# Fitting a minibinder to a competence transcription factor

How do you cover a surface where greasy and polar side chains sit shoulder to shoulder? This site on a competence transcription factor from Bacillota mixes leucines and aromatic rings with asparagines, threonines and charged groups. A binder has to bury the former without stranding the latter away from water.

The target sequence: MYIEKNHYLINQGTYALVASYNEIYQTIIYDQKGTFYSQKRKIDILNEACMHYRMCNYDGSVKAMRKIFGYNKTPVMIGKHGIIATPTKSAKSYDCQFIFLANVLFYEKTPDGLFVEFPNHTRLKLNCSEYTFLEQCKRTTNCANYYYFGLTYIPPKQNKKNI

The starting minibinder, 86 residues long: GALKEFKKIVYDTGNEDLKEQFENLVKAGVLSEKNEKAIKKIVKHLKKAKSKEELLALINLIFLKSFRFVGDEVNPEEEEEVFNEN

Predicted complex (target, then binder):
């Protein structure tokens, strides 16, 4: 029993995009309104959202942030109100998960793995290490701060000291 | 106040990026004395952190949740619910 949404638009209630491992569907969409299935790839869903909200494509958004910050596995800035997709691994990997961290209530490392939980009791096992998850939280916050506030202060220029 | 206590926690990390991010959220009006209840719950959760790494991660997640309110008039009850879910 699959609720299909092949024309799904990422929104403030989007929780995660993950691989479906299904003959028909490429992507499972976790949303505050429920779990949906799409025949589109995760990148195609992200690309449509970038075009809709930012009038740019997915590749342009990622390349810009990579140029500014030098990150691999770059967060995808999609829209206002915290609509930001954070990858757990290389975006080229079929099993890359895109997590909308602004909707994460908490995370938990257990013997069975690393989990995040969203407001509608959706619980997702992440396919990255705790170290990678913590780093992606830091990177996402840095990118978000620049994206939302960059017009009000000097952007980072790679001369910022690490402490 | 709870905001002052949150500021102390962030500043005590010694992390310059987190300090800057905190100040930007204050300037934007997202973190203010008007949000006392939500910030008090934030401080309570941060005090439960078991390691410096967990503390830093929780602060980052809280800042990411705060970006949901950038550009809007902040409703203290709505903000409190976002930070207090589970």
């Amino acid at each position: 029993m699959y609720i299909e949404k092949n024309h799904y638009l990422i929104n403030q209630g989007t929780y995660a995009l993950v691989a479906s491992y299904n003959e028909i569907y490429q992507t499972i969409i976790y949303d505050q309104k429920g779990t949906f299935y799409s025949q589109k790839r995760k990148i195609d869903i992200l690309n449509e959202a970038c075009m809709h909200y930012r009038m740019c494509n997915y590749d342009g958004s990622v390349k810009a942030m990579r140029k500014i910050f030098g990150y691999n596995k770059t967060p995808v800035m999609i829209g206002k109100h915290g609509i930001i997709a954070t990858p757990t691994k290389s975006a080229k990997s079929y099993d890359c998960q895109f997590i909308f961290l602004a909707n994460v209530l908490f995370y938990e490392k257990t013997p069975d793995g690393l989990f995040v939980e969203f407001p509608n009791h959706t619980r997702l096992k992440l396919n990255c290490s705790e170290y990678t998850f913590l780093e992606q939280c830091k990177r996402t916050t840095n990118c978000a701060n620049y994206y939302y506030f960059g017009l009000t202060y000097i952007p980072p220029k790679q001369n910022k000291k690490n402490i | 106040g709870a905001l002052k206590e949150f500021k102390k926690i962030v500043y005590d990390t010694g992390n310059e990026d987190l300090k800057e991010q905190f100040e930007n959220l204050v300037k934007a009006g997202v973190l203010s004395e008007k949000n006392e209840k939500a910030i008090k719950k934030i401080v309570k959760h941060l005090k439960k952190a078991k390691s410096k790494e967990e503390l830093l991660a929780l602060i980052n997640l809280i800042f990411l949740k705060s970006f949901r309110f950038v550009g809007d008039e902040v409703n203290p009850e709505e903000e409190e619910e976002v930070f207090n879910e589970n």

All structures and binding outcomes here are model predictions, so experiments might disagree.

At the start, the binder's fourth helix lay across the site, flanked by its second. Each step changed the best design so far, and its swaps were carried forward only if the variant ranked higher.

## 1. D17Q and D72H

The binder's D17, in helix 2, had no steady partner, while loop residue D72 hydrogen-bonded to the target's H81. Together, D17Q and D72H were predicted to leave binding about unchanged. Q17 reached the target's Y153 and H72 kept the hydrogen bond, but the binder's R68 lost touch with target Q12.

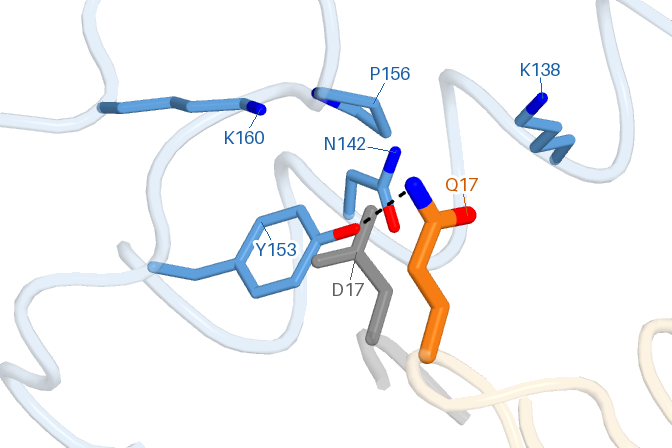
D17Q, with the old side chain gray, the new one orange, and target residues including N142 and Y153 blue. Here and below, any dashes link polar atoms that lie close in one sampled model; a bond that most other predictions lack is treated as absent in the text.

## 2. E54W

E54, in the binder's helix 4, grazed the target's Y107. E54W gave a looser predicted binder than the best design so far. Tryptophan packed against Y107, but the binder's R68 and D72 both lost contacts with target H81, which may have outweighed the gain.

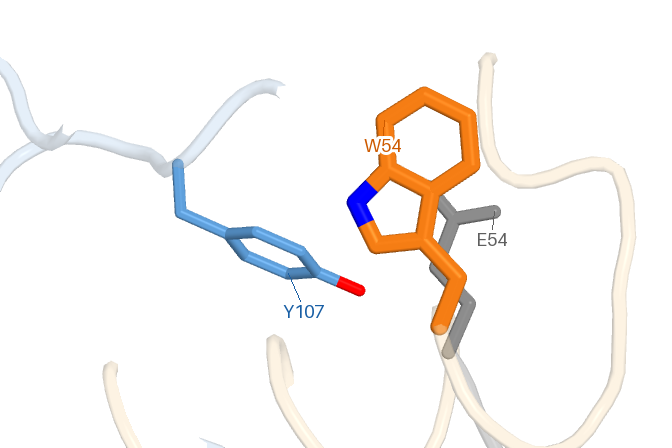
E54W beside the target's Y107.

## 3. D17P, L64E and R68V

In helix 4, L64 touched the target's L101, T140 and T141, and R68 engaged its Q12, H81, A102 and N103. D17 was free. Predicted affinity after D17P, L64E and R68V fell sharply.

No reliable bound structure emerged. Burying a charge at position 64 is a plausible cause, but proline could also have disrupted helix 2, and valine lacks arginine's reach.

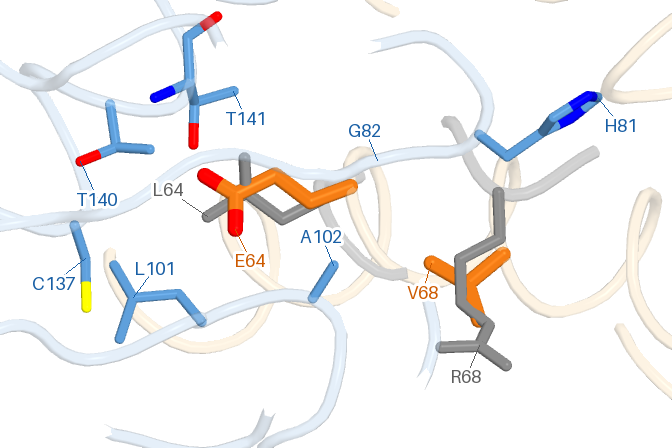
L64E and R68V overlaid on the earlier pose, near the target's H81, L101 and T141.

## 4. A57I

The small A57, in helix 4, rested against the target's Y107 and L134. The A57I variant's computed affinity increased greatly, making it the best design so far.

Isoleucine kept both contacts and extended to the target's E130 and F133. Its branched hydrocarbon probably filled space that alanine's lone methyl group had left open, shielding more nonpolar surface from water.

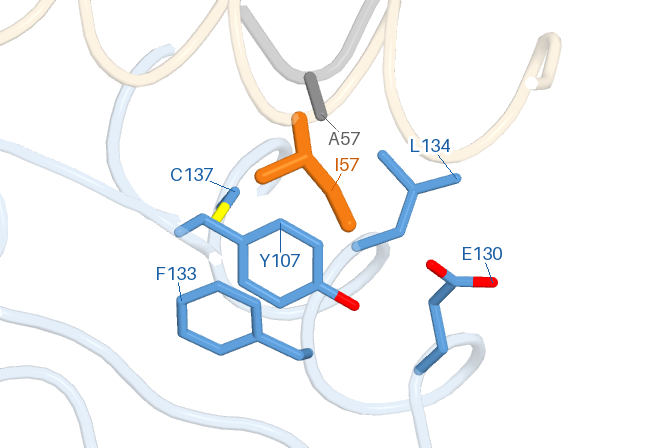
A57I among the target's Y107, E130, F133 and L134.

## 5. N60E, R68H and E85F

N60, in helix 4, touched the target's C137, K138 and T141. R68 hydrogen-bonded to its H81, A102 and N103, and the binder's tail residue E85 brushed target L105 and F106. N60E, R68H and E85F were predicted to make little difference.

E60 and H68 preserved the main hydrogen bonds, and F85 settled on L105 and F106. Some packing on T141 was lost elsewhere, perhaps offsetting this.

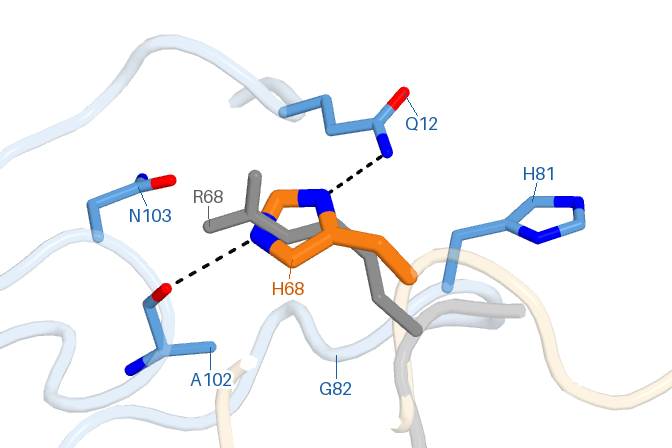
R68H near the target's Q12, H81 and N103.

## 6. L25K and L61I

L25, in helix 2, skimmed the target's F149, while L61, in helix 4, packed against its L101 and V104. With L25K and L61I, the modelled binder was looser.

I61 kept only V104, K25 made little contact, and the binder shifted, pulling its Q21 off the target's T141 and N142. Either the new charge or the altered branching could have been responsible.

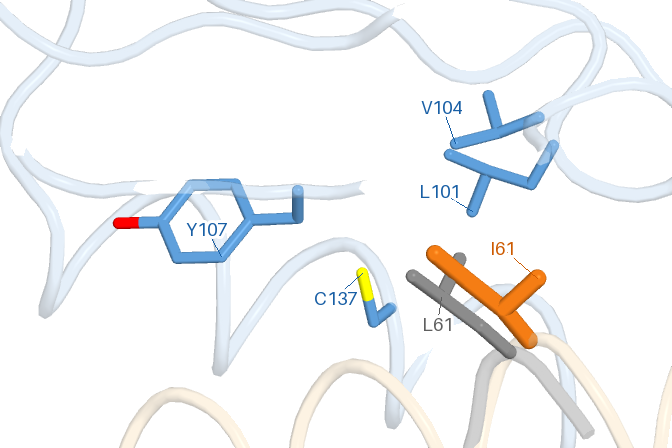
L61I beside the target's L101 and V104.

## 7. N60Y and F67Y

N60 hydrogen-bonded to the target's T141, and F67, further along helix 4, lay against its T141, A144, N145, Y148 and F149. Predicted affinity after N60Y and F67Y was about the same. Y60 traded the hydrogen bond for packing on target L134. Y67 retained every partner except T141, suggesting that either ring suited this patch.

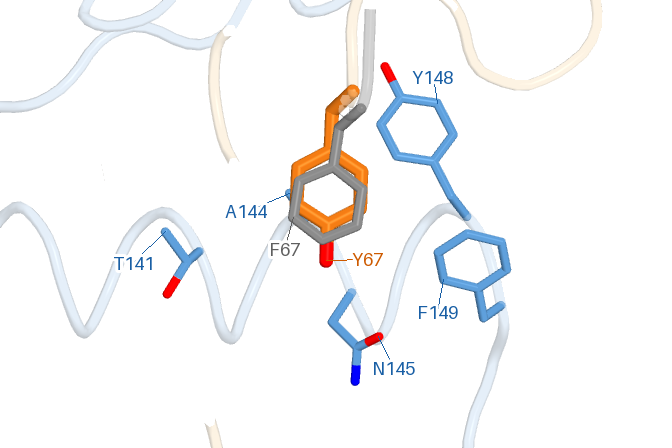
F67Y against the target's A144, N145, Y148 and F149.

## 8. K19Q and N86D

K19, in helix 2, had no lasting target contact, and the binder's last residue, N86, only grazed target F106. Computed affinity was maintained with K19Q and N86D. Neither new residue engaged the target, so little seemed to be at stake.

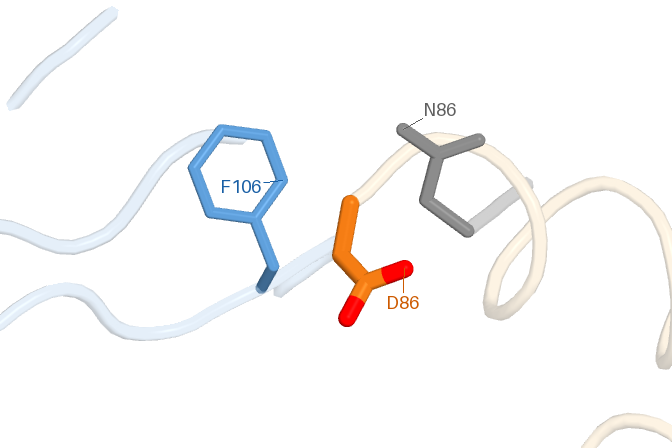
N86D near the target's F106, with the old binder overlaid on the new pose.

## 9. E53K, N60M and P76E

E53, in helix 4, sat beside the target's likewise negative E130. N60 bonded to target T141, and P76, in helix 5, had no partner. E53K, N60M and P76E were predicted to leave binding much as it was.

K53 formed a salt bridge with E130, while M60 lost the hydrogen bond and reached target L134. Charge pairs compete with water, which may explain why the bridge brought no evident benefit.

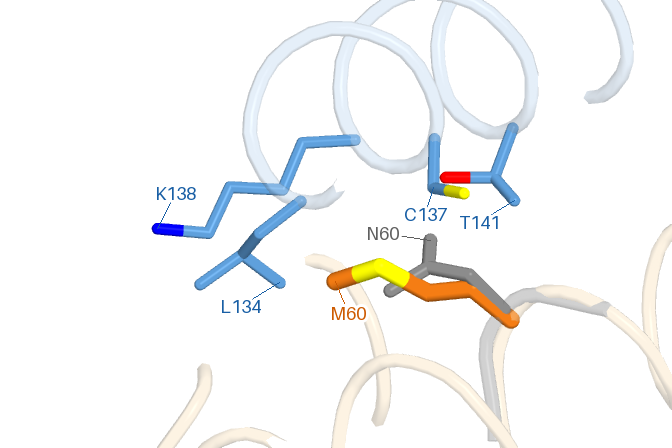
N60M among the target's L134, C137, K138 and T141.

## 10. Q21V and E85Y

Q21, in helix 2, hydrogen-bonded to the target's T141 and N142, while E85 hovered by its L105 and F106. Q21V and E85Y produced a tighter predicted binder, which became the best design so far.

V21 gave up those bonds but still packed on target T141 and N145, and Y85 lay on L105 and F106. The binder's L25 and F63 also gained contacts. Better nonpolar packing probably helped, though neither swap was tested alone, and F85 had made similar contacts in step 5 without a net gain.

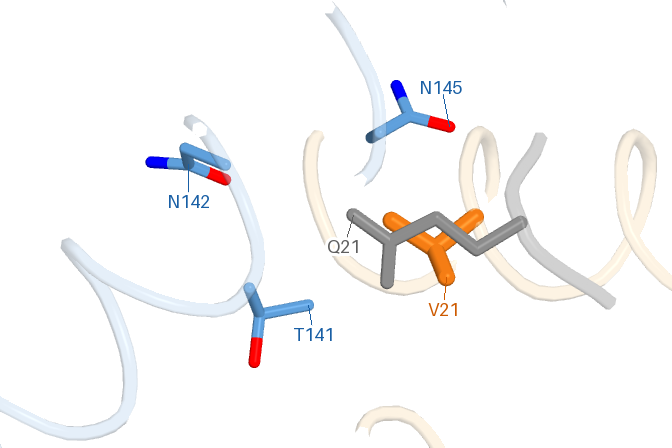
Q21V beside the target's T141, N142 and N145.

## 11. K7N

K7, in the binder's first helix, made no steady contact. Modelled affinity after K7N was essentially unchanged. Asparagine found no partner either, as expected outside the interface.

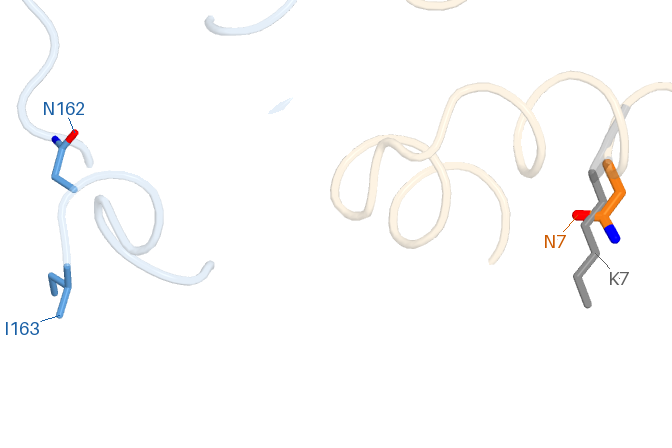
K7N with the target's N162 and I163.

## 12. N15D, K65A and E79F

The binder's loop residue N15 brushed target K138. K65, in helix 4, hydrogen-bonded to the target's backbone at A102 and V104, and E79, in helix 5, was unengaged. With N15D, K65A and E79F, computed affinity increased, and this became the best design so far.

D15 still only brushed K138, A65 scarcely reached A102, and F79 stayed clear. Removing lysine may have let the neighbouring L64 make its new contact with target A102, but the contacts did not clearly explain the gain.

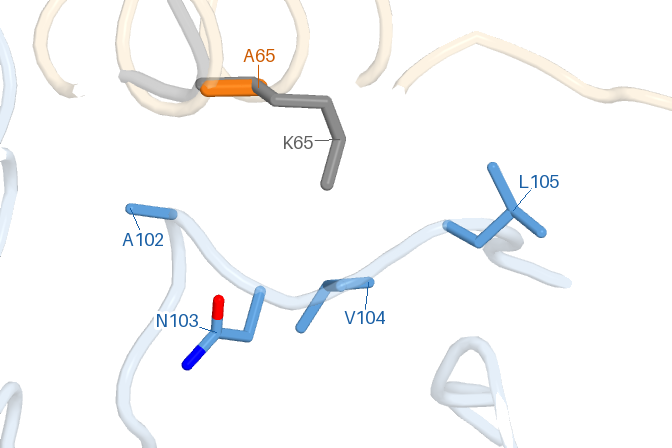
K65A alongside the target's A102, N103 and V104.

## 13. D17T, I57H and F67N

D17 now touched the target's N142, I57 nestled among its Y107, E130, F133 and L134, and F67 covered its A144, N145, Y148 and F149. D17T, I57H and F67N were predicted to weaken binding severely.

T17 and H57 formed hydrogen bonds, but N67 held only Y148. Making two nonpolar anchors polar was the likely cost, although their shares could not be separated.

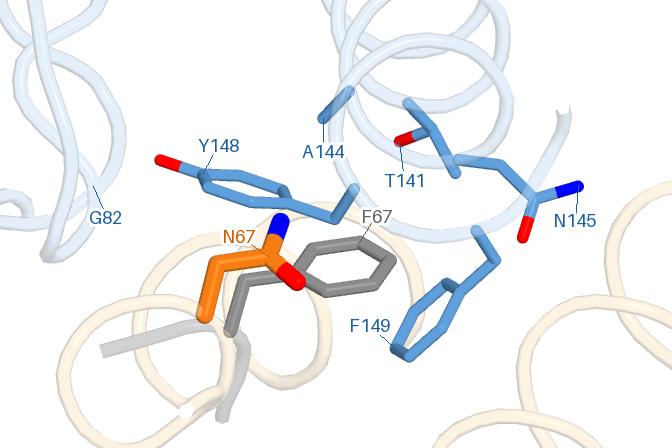
F67N facing the target's A144, N145, Y148 and F149.

## 14. N60Q and R68N

The binder's N60 and R68 hydrogen-bonded to the target's T141 and N103, respectively. N60Q and R68N gave a binder predicted to be about as tight as the best design so far. The replacements bonded to the target's backbone at K138 and G82, and the binder's D15 paired with K138, possibly compensating.

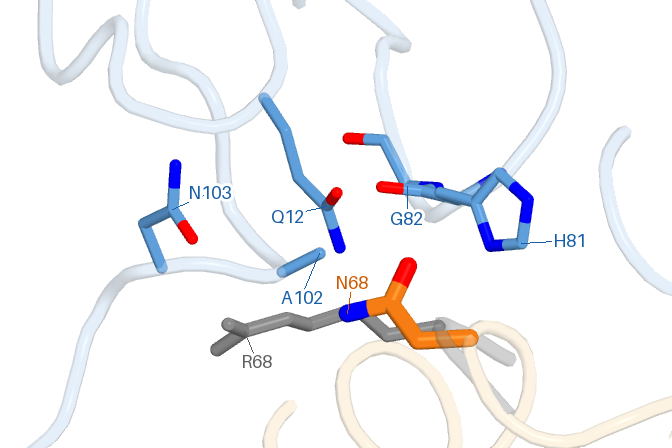
R68N near the target's H81, G82 and N103.

## 15. N84M

N84, in the binder's tail, lightly touched the target's L105 and F106. Predicted affinity after N84M held steady. Methionine's contact was just as faint, so its greasier chain apparently went unused.

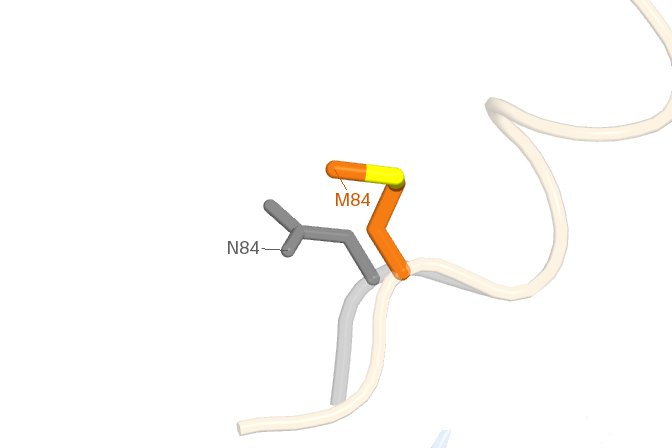
N84M, with no target residue close enough to draw.

## 16. G1S and I57T

The binder's G1 had no steady contact, whereas I57 met the target's Y107, E130, F133 and L134. Computed affinity was roughly maintained with G1S and I57T.

S1 remained free, and T57 kept Y107 and F133. Threonine branches near the backbone as isoleucine does, so that shape and the F133 contact may have mattered more than bulk.

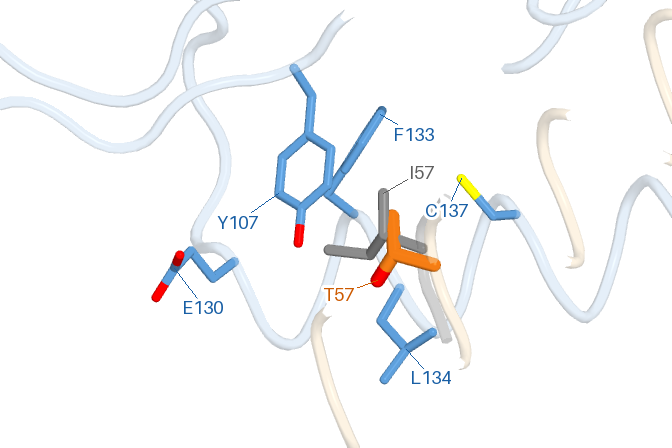
I57T among the target's Y107, F133 and L134.

## 17. A28I and L56F

A28, in helix 2, touched the target's F149, and L56, in helix 4, its L134. A28I and L56F were predicted to leave binding about level. Both larger side chains kept the same partners, suggesting little extra surface to bury.

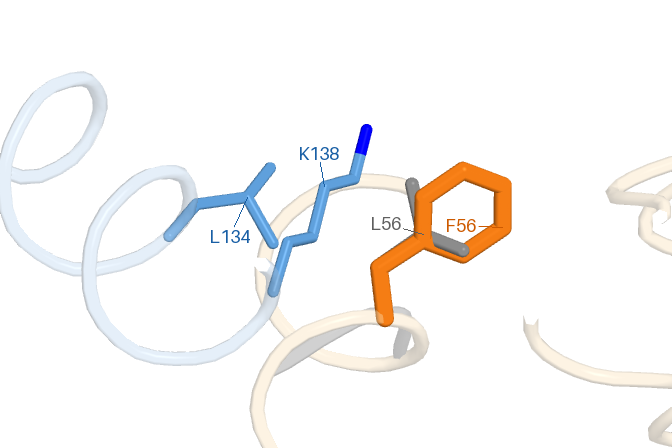
L56F beside the target's L134 and K138.

## What this target wants

The best design overall came from step 12 and carried N15D, Q21V, A57I, K65A, E79F and E85Y. It was predicted to bind far better than the start, with a confidently modelled interface.

Its sequence: GALKEFKKIVYDTGDEDLKEVFENLVKAGVLSEKNEKAIKKIVKHLKKAKSKEELLILINLIFLASFRFVGDEVNPEEFEEVFNYN

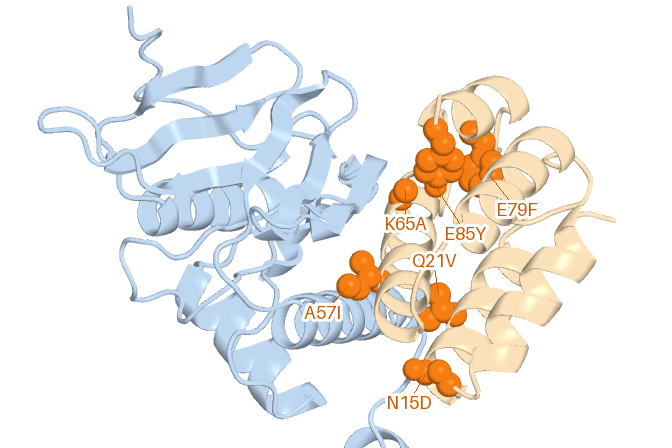
The final complex, with the target pale blue, the binder pale orange and changed side chains as orange spheres.

The predictions favored a largely nonpolar face on binder helix 4. Position 57 suited a branched residue against the target's Y107 and F133, with isoleucine far ahead of alanine and threonine comparable to isoleucine. The best design kept leucines at 61 and 64 over target L101, and an aromatic ring at 67 against target Y148 and F149. Beyond this core, valine at 21 with tyrosine at 85 was favored, as was alanine at 65 with its companion swaps. Position 60 tolerated varied chemistry, and 68 accepted other hydrogen-bonding residues.

The predictions argued against tryptophan at binder position 54. They also disfavored combinations that put charge at 25 or 64, or removed the ring at 67, though those swaps were never isolated. Extra hydrogen bonds or salt bridges were no guarantee of tighter predicted binding.